Target, a bacterial YqcC-like domain-containing protein: MDQHTTDVIDALNALELGLRDLGLWYDARPQAEALASTMPFCYDTLELEQWLQFIFLGRMREILEQGDRLPESCAIIPYVEMLSGAGKQVHPTLVSLIQRVDWSISGESGSGERI

Starting design, a 94-residue minibinder: SKKMKVLIFLFKLLAKHVKNKENRKKAEKLAKELKEVAENSKDVKKFKKIANQIIDLMYDKKTGKYDIDERKSLIAENNADKTVRRMKKEVEKL

Structure prediction before any mutation:
């Protein structure tokens, strides 16, 4: 099994466990209208944690399950930083878990010009 | 405002994924200027002007679509046209 794929799977699993351990895992699914937002991150209808649980994790796991090509990059941390600057309190543990996900997908190992 | 902060973030994100290299560089430079205007001068008219310049750079007249590499990020939701058109409407509301 590809180490890149393994690293992504591990980061996603750690993110879910972290959301659960922090009490940020929702029992109820948001309404279909909220999930169908046309804005990135569903920023107008979902909290960060809801987007992670109901949109991001599902899409990533579907990609992995179907053997499809992983995204070339992931930039959730800049969104978290923007939310924090707008007053959202995001637990440092959750930030670290999201950072791990971004790095695992984007290949921080120095493929070149972007990190 | 929260709306302007989100728009700045989205313009910076989409600018990185413009396929044409020259237009990508211009869009990224404009996105930095957009942030500076919002934070330093708070000039809404200038903010809208710069935002529309970025939108124009992303548009490909030959295809009638926005020149964004959709496969780069799940954040664009594999529909850059819908995202950019919604952002354009939000800029108009400022």
């Amino acid at each position: 099994m590809d180490q890149h794929t393994t690293d992504v799977i591990d980061a996603l699993n750690a993110l879910e466990l972290g959301l659960r351990d922090l009490g940020l895992w929702y029992d109820a699914r948001p309404q279909a209208e909220a999930l169908a937002s046309t804005m990135p991150f569903c920023y107008d209808t979902l909290e960060l944690e809801q987007w992670l649980q109901f949109i991001f994790l599902g899409r990533m796991r579907e990609i992995l399950e179907q053997g499809d090509r992983l995204p070339e990059s992931c930039a959730i941390i800049p969104y978290v930083e923007m939310l924090s600057g707008a007053g959202k309190q995001v637990h440092p543990t959750l930030v670290s878990l999201i950072q791990r996900v971004d790095w695992s997908i984007s290949g921080e190992s120095g493929s070149g010009e972007r990190i | 405002s929260k709306k302007m902060k989100v728009l700045i973030f989205l313009f910076k994100l989409l600018a990185k994924h413009v396929k044409n290299k020259e237009n990508r560089k211009k869009a990224e430079k404009l996105a930095k200027e957009l942030k500076e205007v919002a934070e330093n001068s708070k000039d809404v008219k200038k903010f809208k002007k710069i935002a529309n310049q970025i939108i124009d750079l992303m548009y490909d007249k030959k295809t009638g679509k926005y020149d964004i590499d959709e496969r780069k990020s799940l954040i664009a939701e594999n529909n850059a046209d819908k995202t950019v058109r919604r952002m354009k409407k939000e800029v108009e509301k400022l």

The site centred on the target loop from S37 to D44, which presented the nonpolar side chains of M39, P40, F41 and Y43. Binder helix 1 lay against this loop and target P78, Y79 and M82, while helix 5 met target M39, P40 and D44. Binder helix 4 reached the target helix bearing R59 and the loop around P71. All structures and outcomes described here were computed, and none rests on a binding measurement.

## Step 1: L10F

L10F, in binder helix 1, gave a far better predicted binder. Leucine had touched target P40 and Y43; phenylalanine kept both and also reached M39 and Y79. The larger ring probably filled this nonpolar, partly aromatic patch more completely. The variant became the running best.

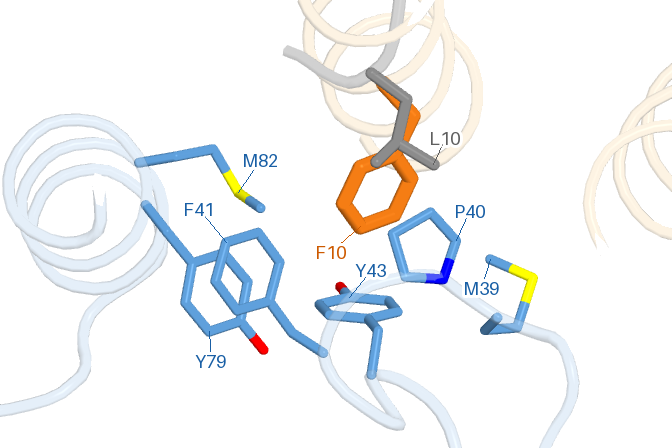
L10F, with the old side chain in gray, the new in orange, and target residues including M39, P40, Y43 and Y79 in blue. Only one of the repeated predictions is pictured each time, with dashes for its possible hydrogen bonds; the text counts only contacts that most of the models share.

## Step 2: V6M and R71T

Together, V6M in helix 1 and R71T in helix 4 were expected to reduce affinity, and neither was kept. Binder position 6 stayed against target Y43 but exchanged M82 for M39. Threonine preserved the main-chain hydrogen bond from position 71 to target E72. The shifted helix 1 packing may have been responsible, but the changes were not separated.

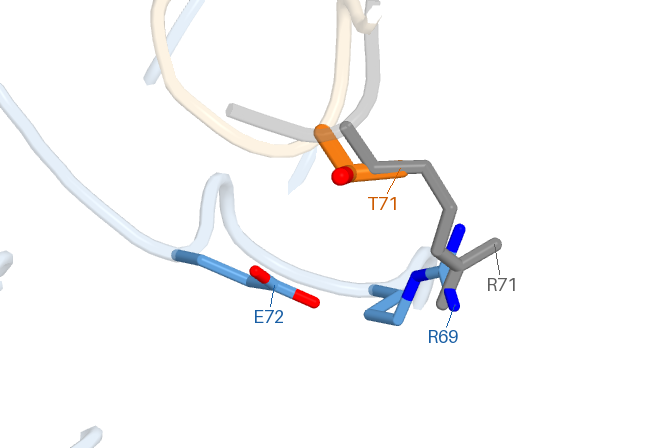
R71T beside target R69 and E72.

## Step 3: R86L

With R86L in helix 5, the design came out far behind in the prediction. Arginine had formed a salt bridge with target D44, hydrogen-bonded to T38 and lain along T38 and M39. Leucine could not be placed reliably, and its short, uncharged side chain could supply neither polar interaction, a likely reason for the loss. Binder R86 was retained.

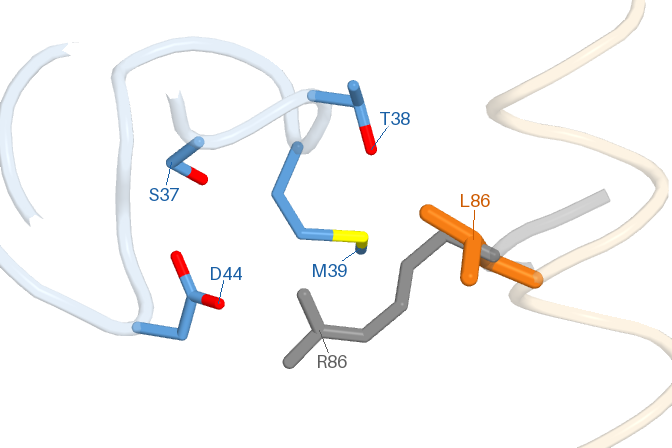
R86L with target S37, T38, M39 and D44.

## Step 4: I75P and E77L

The predicted effect of I75P in helix 4 with E77L in the following loop was positive, and both were carried forward. Isoleucine had only grazed target P40 and F41, whereas proline rested on F56 and hydrogen-bonded to R59 through its backbone. Binder position 77 traded a salt bridge with target R59 for a backbone hydrogen bond to it and nonpolar contact with P40.

Nearby, binder A76 gained a main-chain hydrogen bond with target F41, and binder N78 bonded to the backbone of target L35, while binder L74 left target F56, M60 and P71. The benefit may therefore have come from reseating the whole segment.

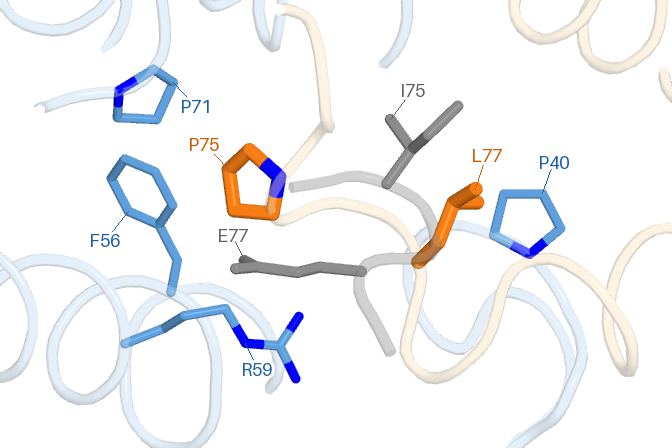
I75P and E77L near target P40, F56, R59 and P71, with the old binder laid onto the new pose.

## Step 5: A76Y and A80P

A76Y in helix 4 and A80P in helix 5 were jointly expected to enhance affinity, and both entered the running best. Tyrosine kept alanine's contacts with target F41 and extended to target A75, touching it and hydrogen-bonding to its backbone. Elsewhere, binder L13 met target P40 and binder R71 engaged target R69, although binder P75 lost its hold on target F56 and R59. Neither residue at position 80 contacted the target steadily, so tyrosine offered the more direct explanation, though a contribution from proline could not be excluded.

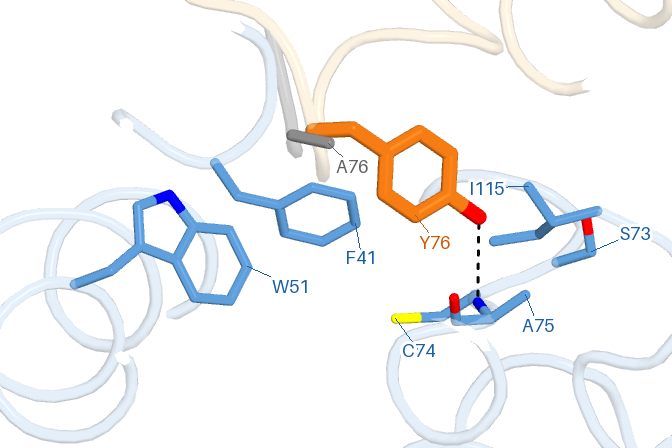
A76Y among target F41, W51, C74 and A75.

## Step 6: M87W

M87W in helix 5 produced a much poorer predicted binder and was dropped. Both side chains lay against target M39. With tryptophan present, however, binder F10 moved from target M39 to F41, and binder Y76 lost its packing against target A75. The rigid, bulky indole may have disturbed a fit that flexible methionine allowed.

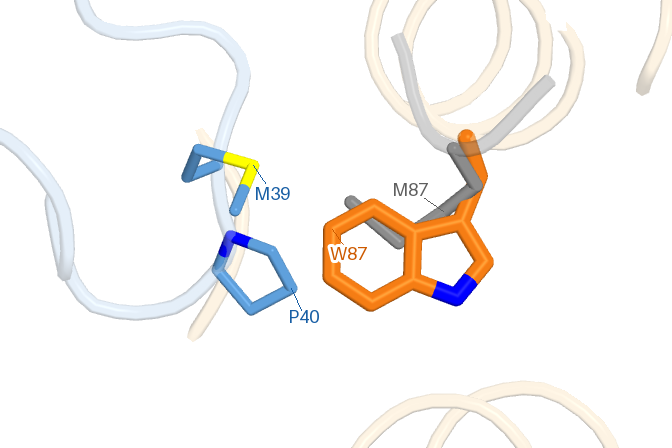
M87W next to target M39 and P40.

## Step 7: Y76F

Y76F, which removed a hydroxyl from helix 4, came out behind in the prediction. Phenylalanine held on to target F41 but lost both the packing and the hydrogen bond at target A75. This suggested that the hydroxyl anchored the ring to the target's backbone, and tyrosine stayed.

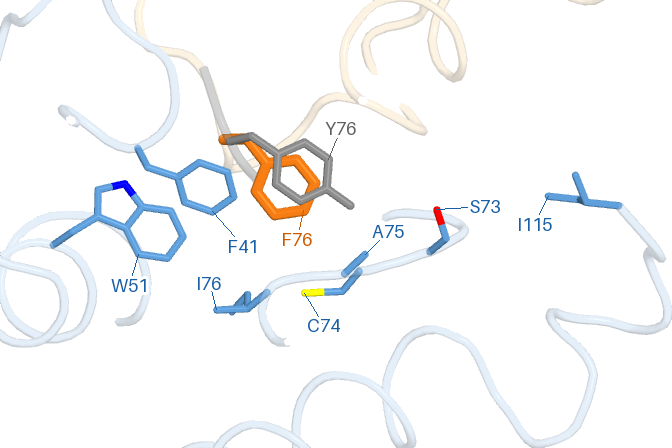
Y76F with target F41, W51 and A75.

## Step 8: K82N

Predicted affinity was essentially unchanged by K82N in helix 5. Asparagine touched target T38 as lysine had, so this contact did not appear to need a long or charged side chain. The running best kept K82.

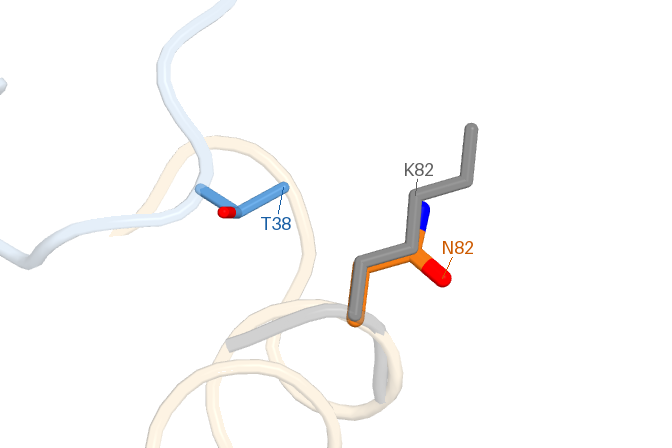
K82N beside target T38.

## Step 9: F9W and K12E

The helix 1 pair F9W and K12E had a negative predicted effect and was set aside. Tryptophan retained phenylalanine's contacts with target P78, Y79 and M82 and added F41, but binder V6 lost target M82. Position 12 had no stable target partner with either charge. Crowding by the larger ring or the charge reversal could have been the cause; the contacts did not settle which.

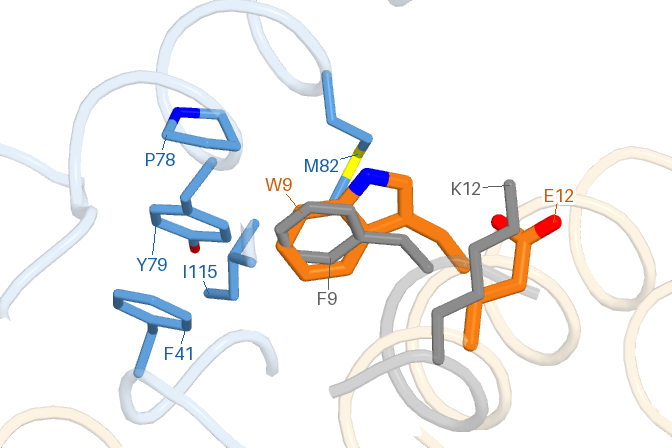
F9W and K12E with target F41, P78, Y79 and M82.

## Step 10: L13Y and N78E

Combining L13Y in helix 1 with N78E in the loop after helix 4 was expected to reduce affinity sharply. Binder position 13 left target P40 for I115. Asparagine had hydrogen-bonded to target R59 and the backbone of L35 and S37, whereas glutamate made only a salt bridge with R59. Unlike an amide, a carboxylate cannot donate hydrogen bonds to backbone carbonyls. Either change could have been costly, and neither was kept.

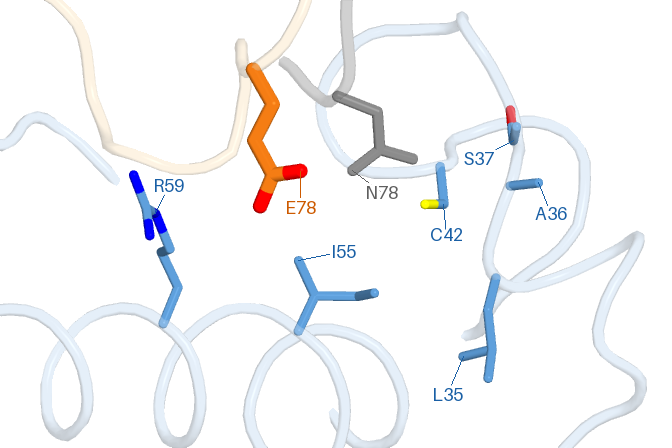
N78E among target L35, A36, S37 and R59.

## Step 11: L77S and N78H

The loop changes L77S and N78H left the design far behind in the prediction and were discarded. Serine gave up leucine's contact with target P40 and only brushed T38 and R59. Histidine sat loosely near target A36, S37 and R59 without asparagine's hydrogen bonds. Binder L13 and R86 also lost target P40 and T38, respectively, suggesting a wider loosening around the central target loop.

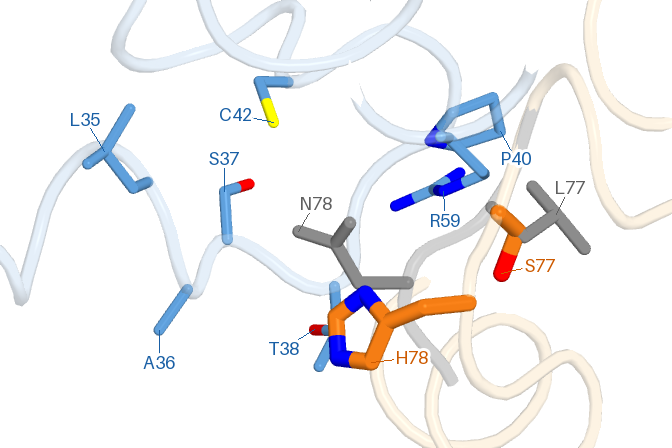
L77S and N78H with target L35, S37, T38, P40 and R59.

## Step 12: K72R

K72R in helix 4 came out level in the prediction and was not adopted. Lysine had made only glancing contact with target E72, and arginine found no lasting partner, consistent with a peripheral position.

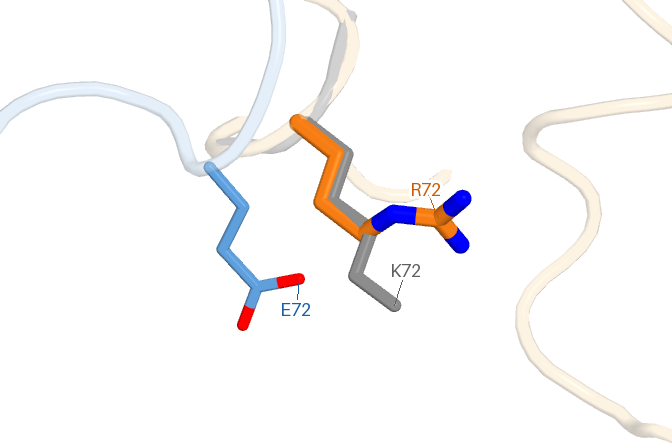
K72R near target E72.

## Step 13: Y76N

The helix 4 variant Y76N was a poorer predicted binder than the running best. Asparagine kept the contacts with target F41 and touched W51, but no longer engaged A75. Binder R71 also lost its bonds to the backbone of target R69 and L70. Taken with Y76F, this suggested that the position needed both tyrosine's reach and its polar tip, and Y76 remained.

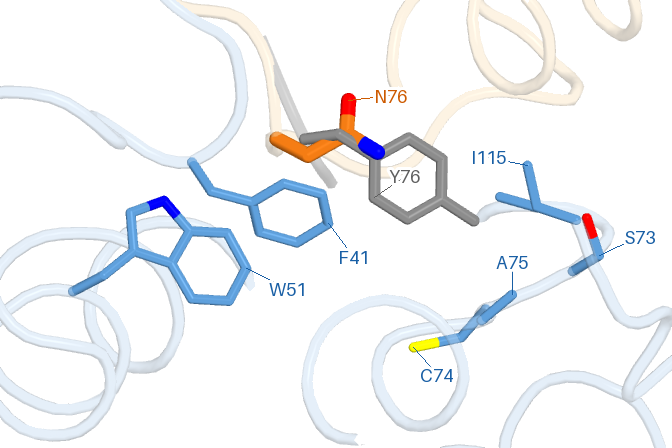
Y76N with target F41, W51 and A75.

## Step 14: R71L and P75Y

R71L and P75Y, both in helix 4, had a roughly neutral predicted effect. Leucine forfeited arginine's hydrogen bonds to the backbone of target R69 and L70. Tyrosine, where proline had touched only target P71, added M60, S73, C74 and I105 and bonded to the P71 backbone. Gains and losses may have cancelled, and the running best was unchanged.

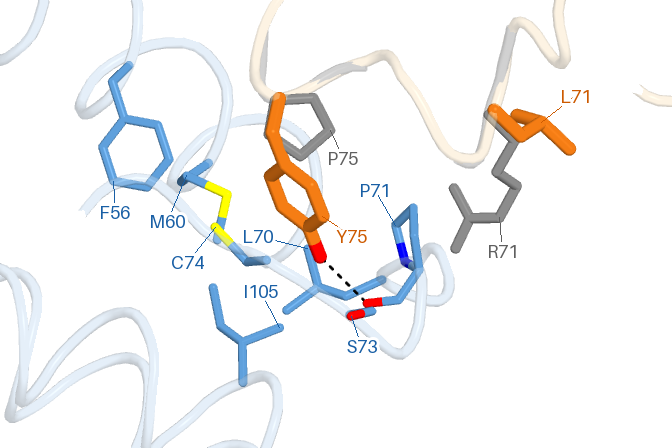
R71L and P75Y among target M60, L70, P71, C74 and I105.

## Step 15: L13Y

On its own, L13Y in helix 1 had a strongly negative predicted effect. Leucine had rested on target P40, while tyrosine made no consistent target contact, and binder R71 lost target R69 and L70. The space beside P40 probably suited a smaller aliphatic residue, and leucine was retained. This change alone could have accounted for step 10, leaving the cost of N78E uncertain.

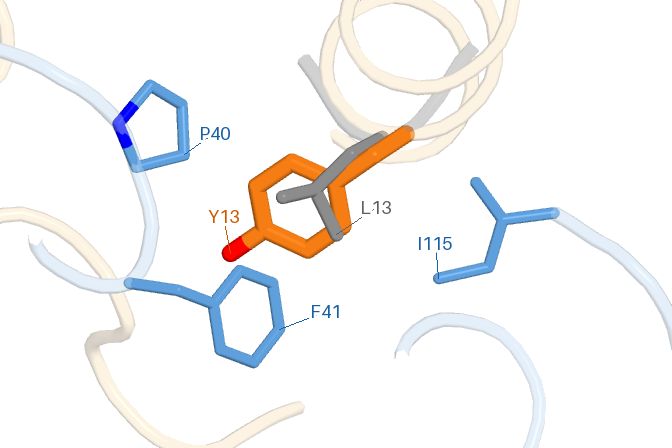
L13Y near target P40, F41 and I115.

## Step 16: K82Q

K82Q in helix 5 made no appreciable difference to predicted affinity and was not carried forward. Glutamine lay against target T38, as lysine and asparagine had, again indicating tolerance for different polar side chains.

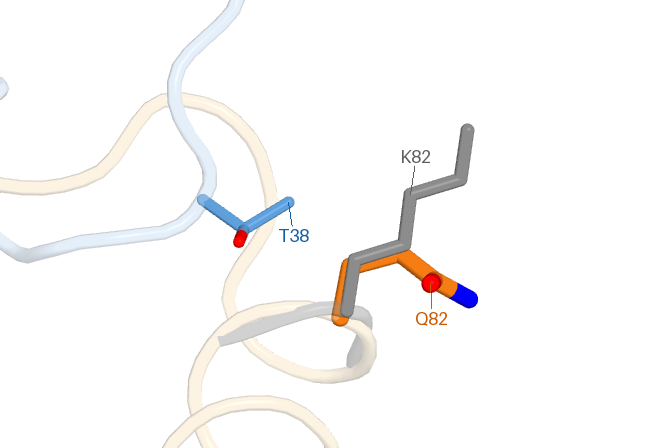
K82Q beside target T38.

## Step 17: N78W

The loop change N78W was expected to reduce affinity. Tryptophan kept a hydrogen bond to the backbone of target S37 but lost those to L35 and R59, and binder R86 disengaged from target T38. A compact amide that both donates and accepts hydrogen bonds seemed better suited to bridging these groups, and N78 stayed.

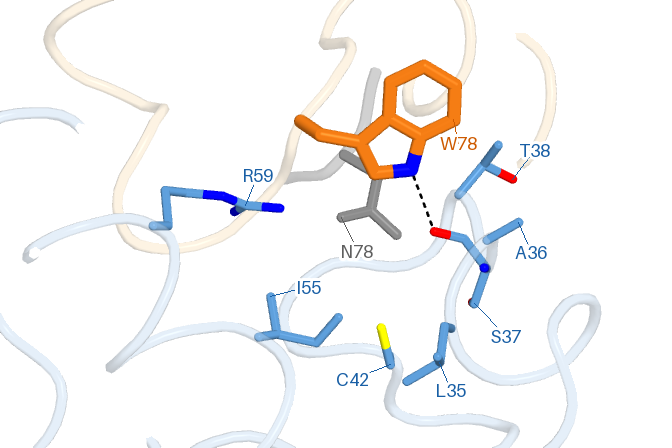
N78W with target L35, S37, T38 and R59.

## Step 18: K72V and L74W

K72V with L74W, both in helix 4, came out behind in the prediction, and neither was kept. Valine merely skimmed target S73, much as lysine had E72. Tryptophan preserved leucine's contacts with target R59 and I63 and added M60 and P71, but binder R71 lost target R69 and L70. The larger ring may have displaced that arginine, although its effect was not isolated from that of valine.

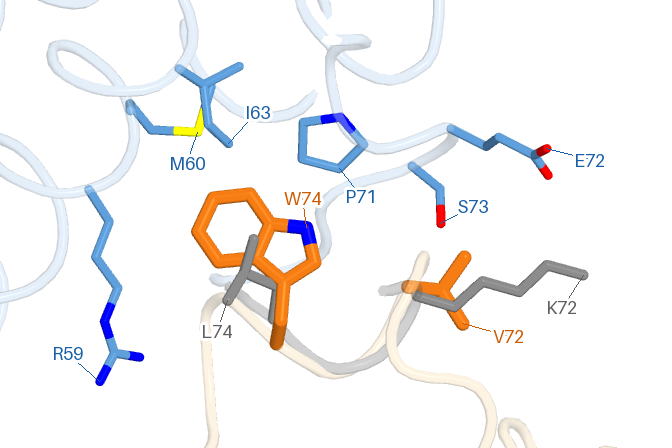
K72V and L74W with target R59, M60, I63, P71 and S73.

## The final design and the target's preferences

The best design overall was that of step 5, a far better predicted binder than the start, carrying L10F, I75P, A76Y, E77L and A80P.

Final sequence: SKKMKVLIFFFKLLAKHVKNKENRKKAEKLAKELKEVAENSKDVKKFKKIANQIIDLMYDKKTGKYDIDERKSLPYLNNPDKTVRRMKKEVEKL

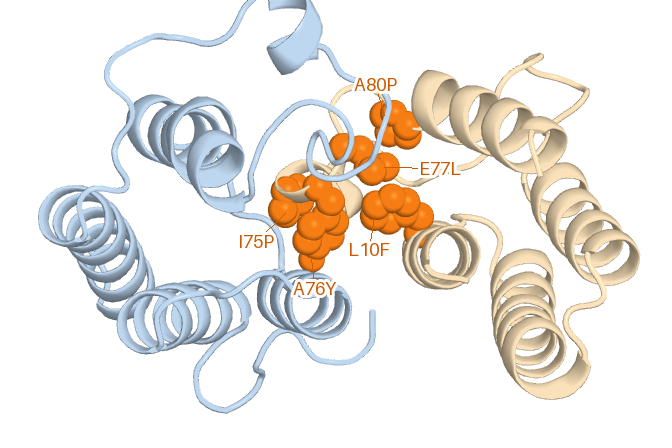
The whole final complex, with the target in pale blue, the binder in pale orange and side chains that differ from the start as orange spheres.

The predictions favored a binder that surrounded target M39, P40, F41 and Y43 with well-fitted nonpolar side chains. On the binder, this meant phenylalanine at 10, leucine at 13 and methionine at 87. Binder V6, F9, L74, P75 and L77 extended the nonpolar surface, though they were varied only in paired changes.

The favored polar anchors were binder Y76, long enough to hydrogen-bond to the backbone of target A75; binder N78, whose small amide linked target L35, S37 and R59; and binder R86, which paired with target D44 and T38. Binder position 82 tolerated other polar residues, and position 72 accepted arginine.

The predictions argued against removing these anchors and against large aromatic residues at binder positions 13, 78 and 87. No variant that introduced tryptophan came out ahead, even where it touched more of the target.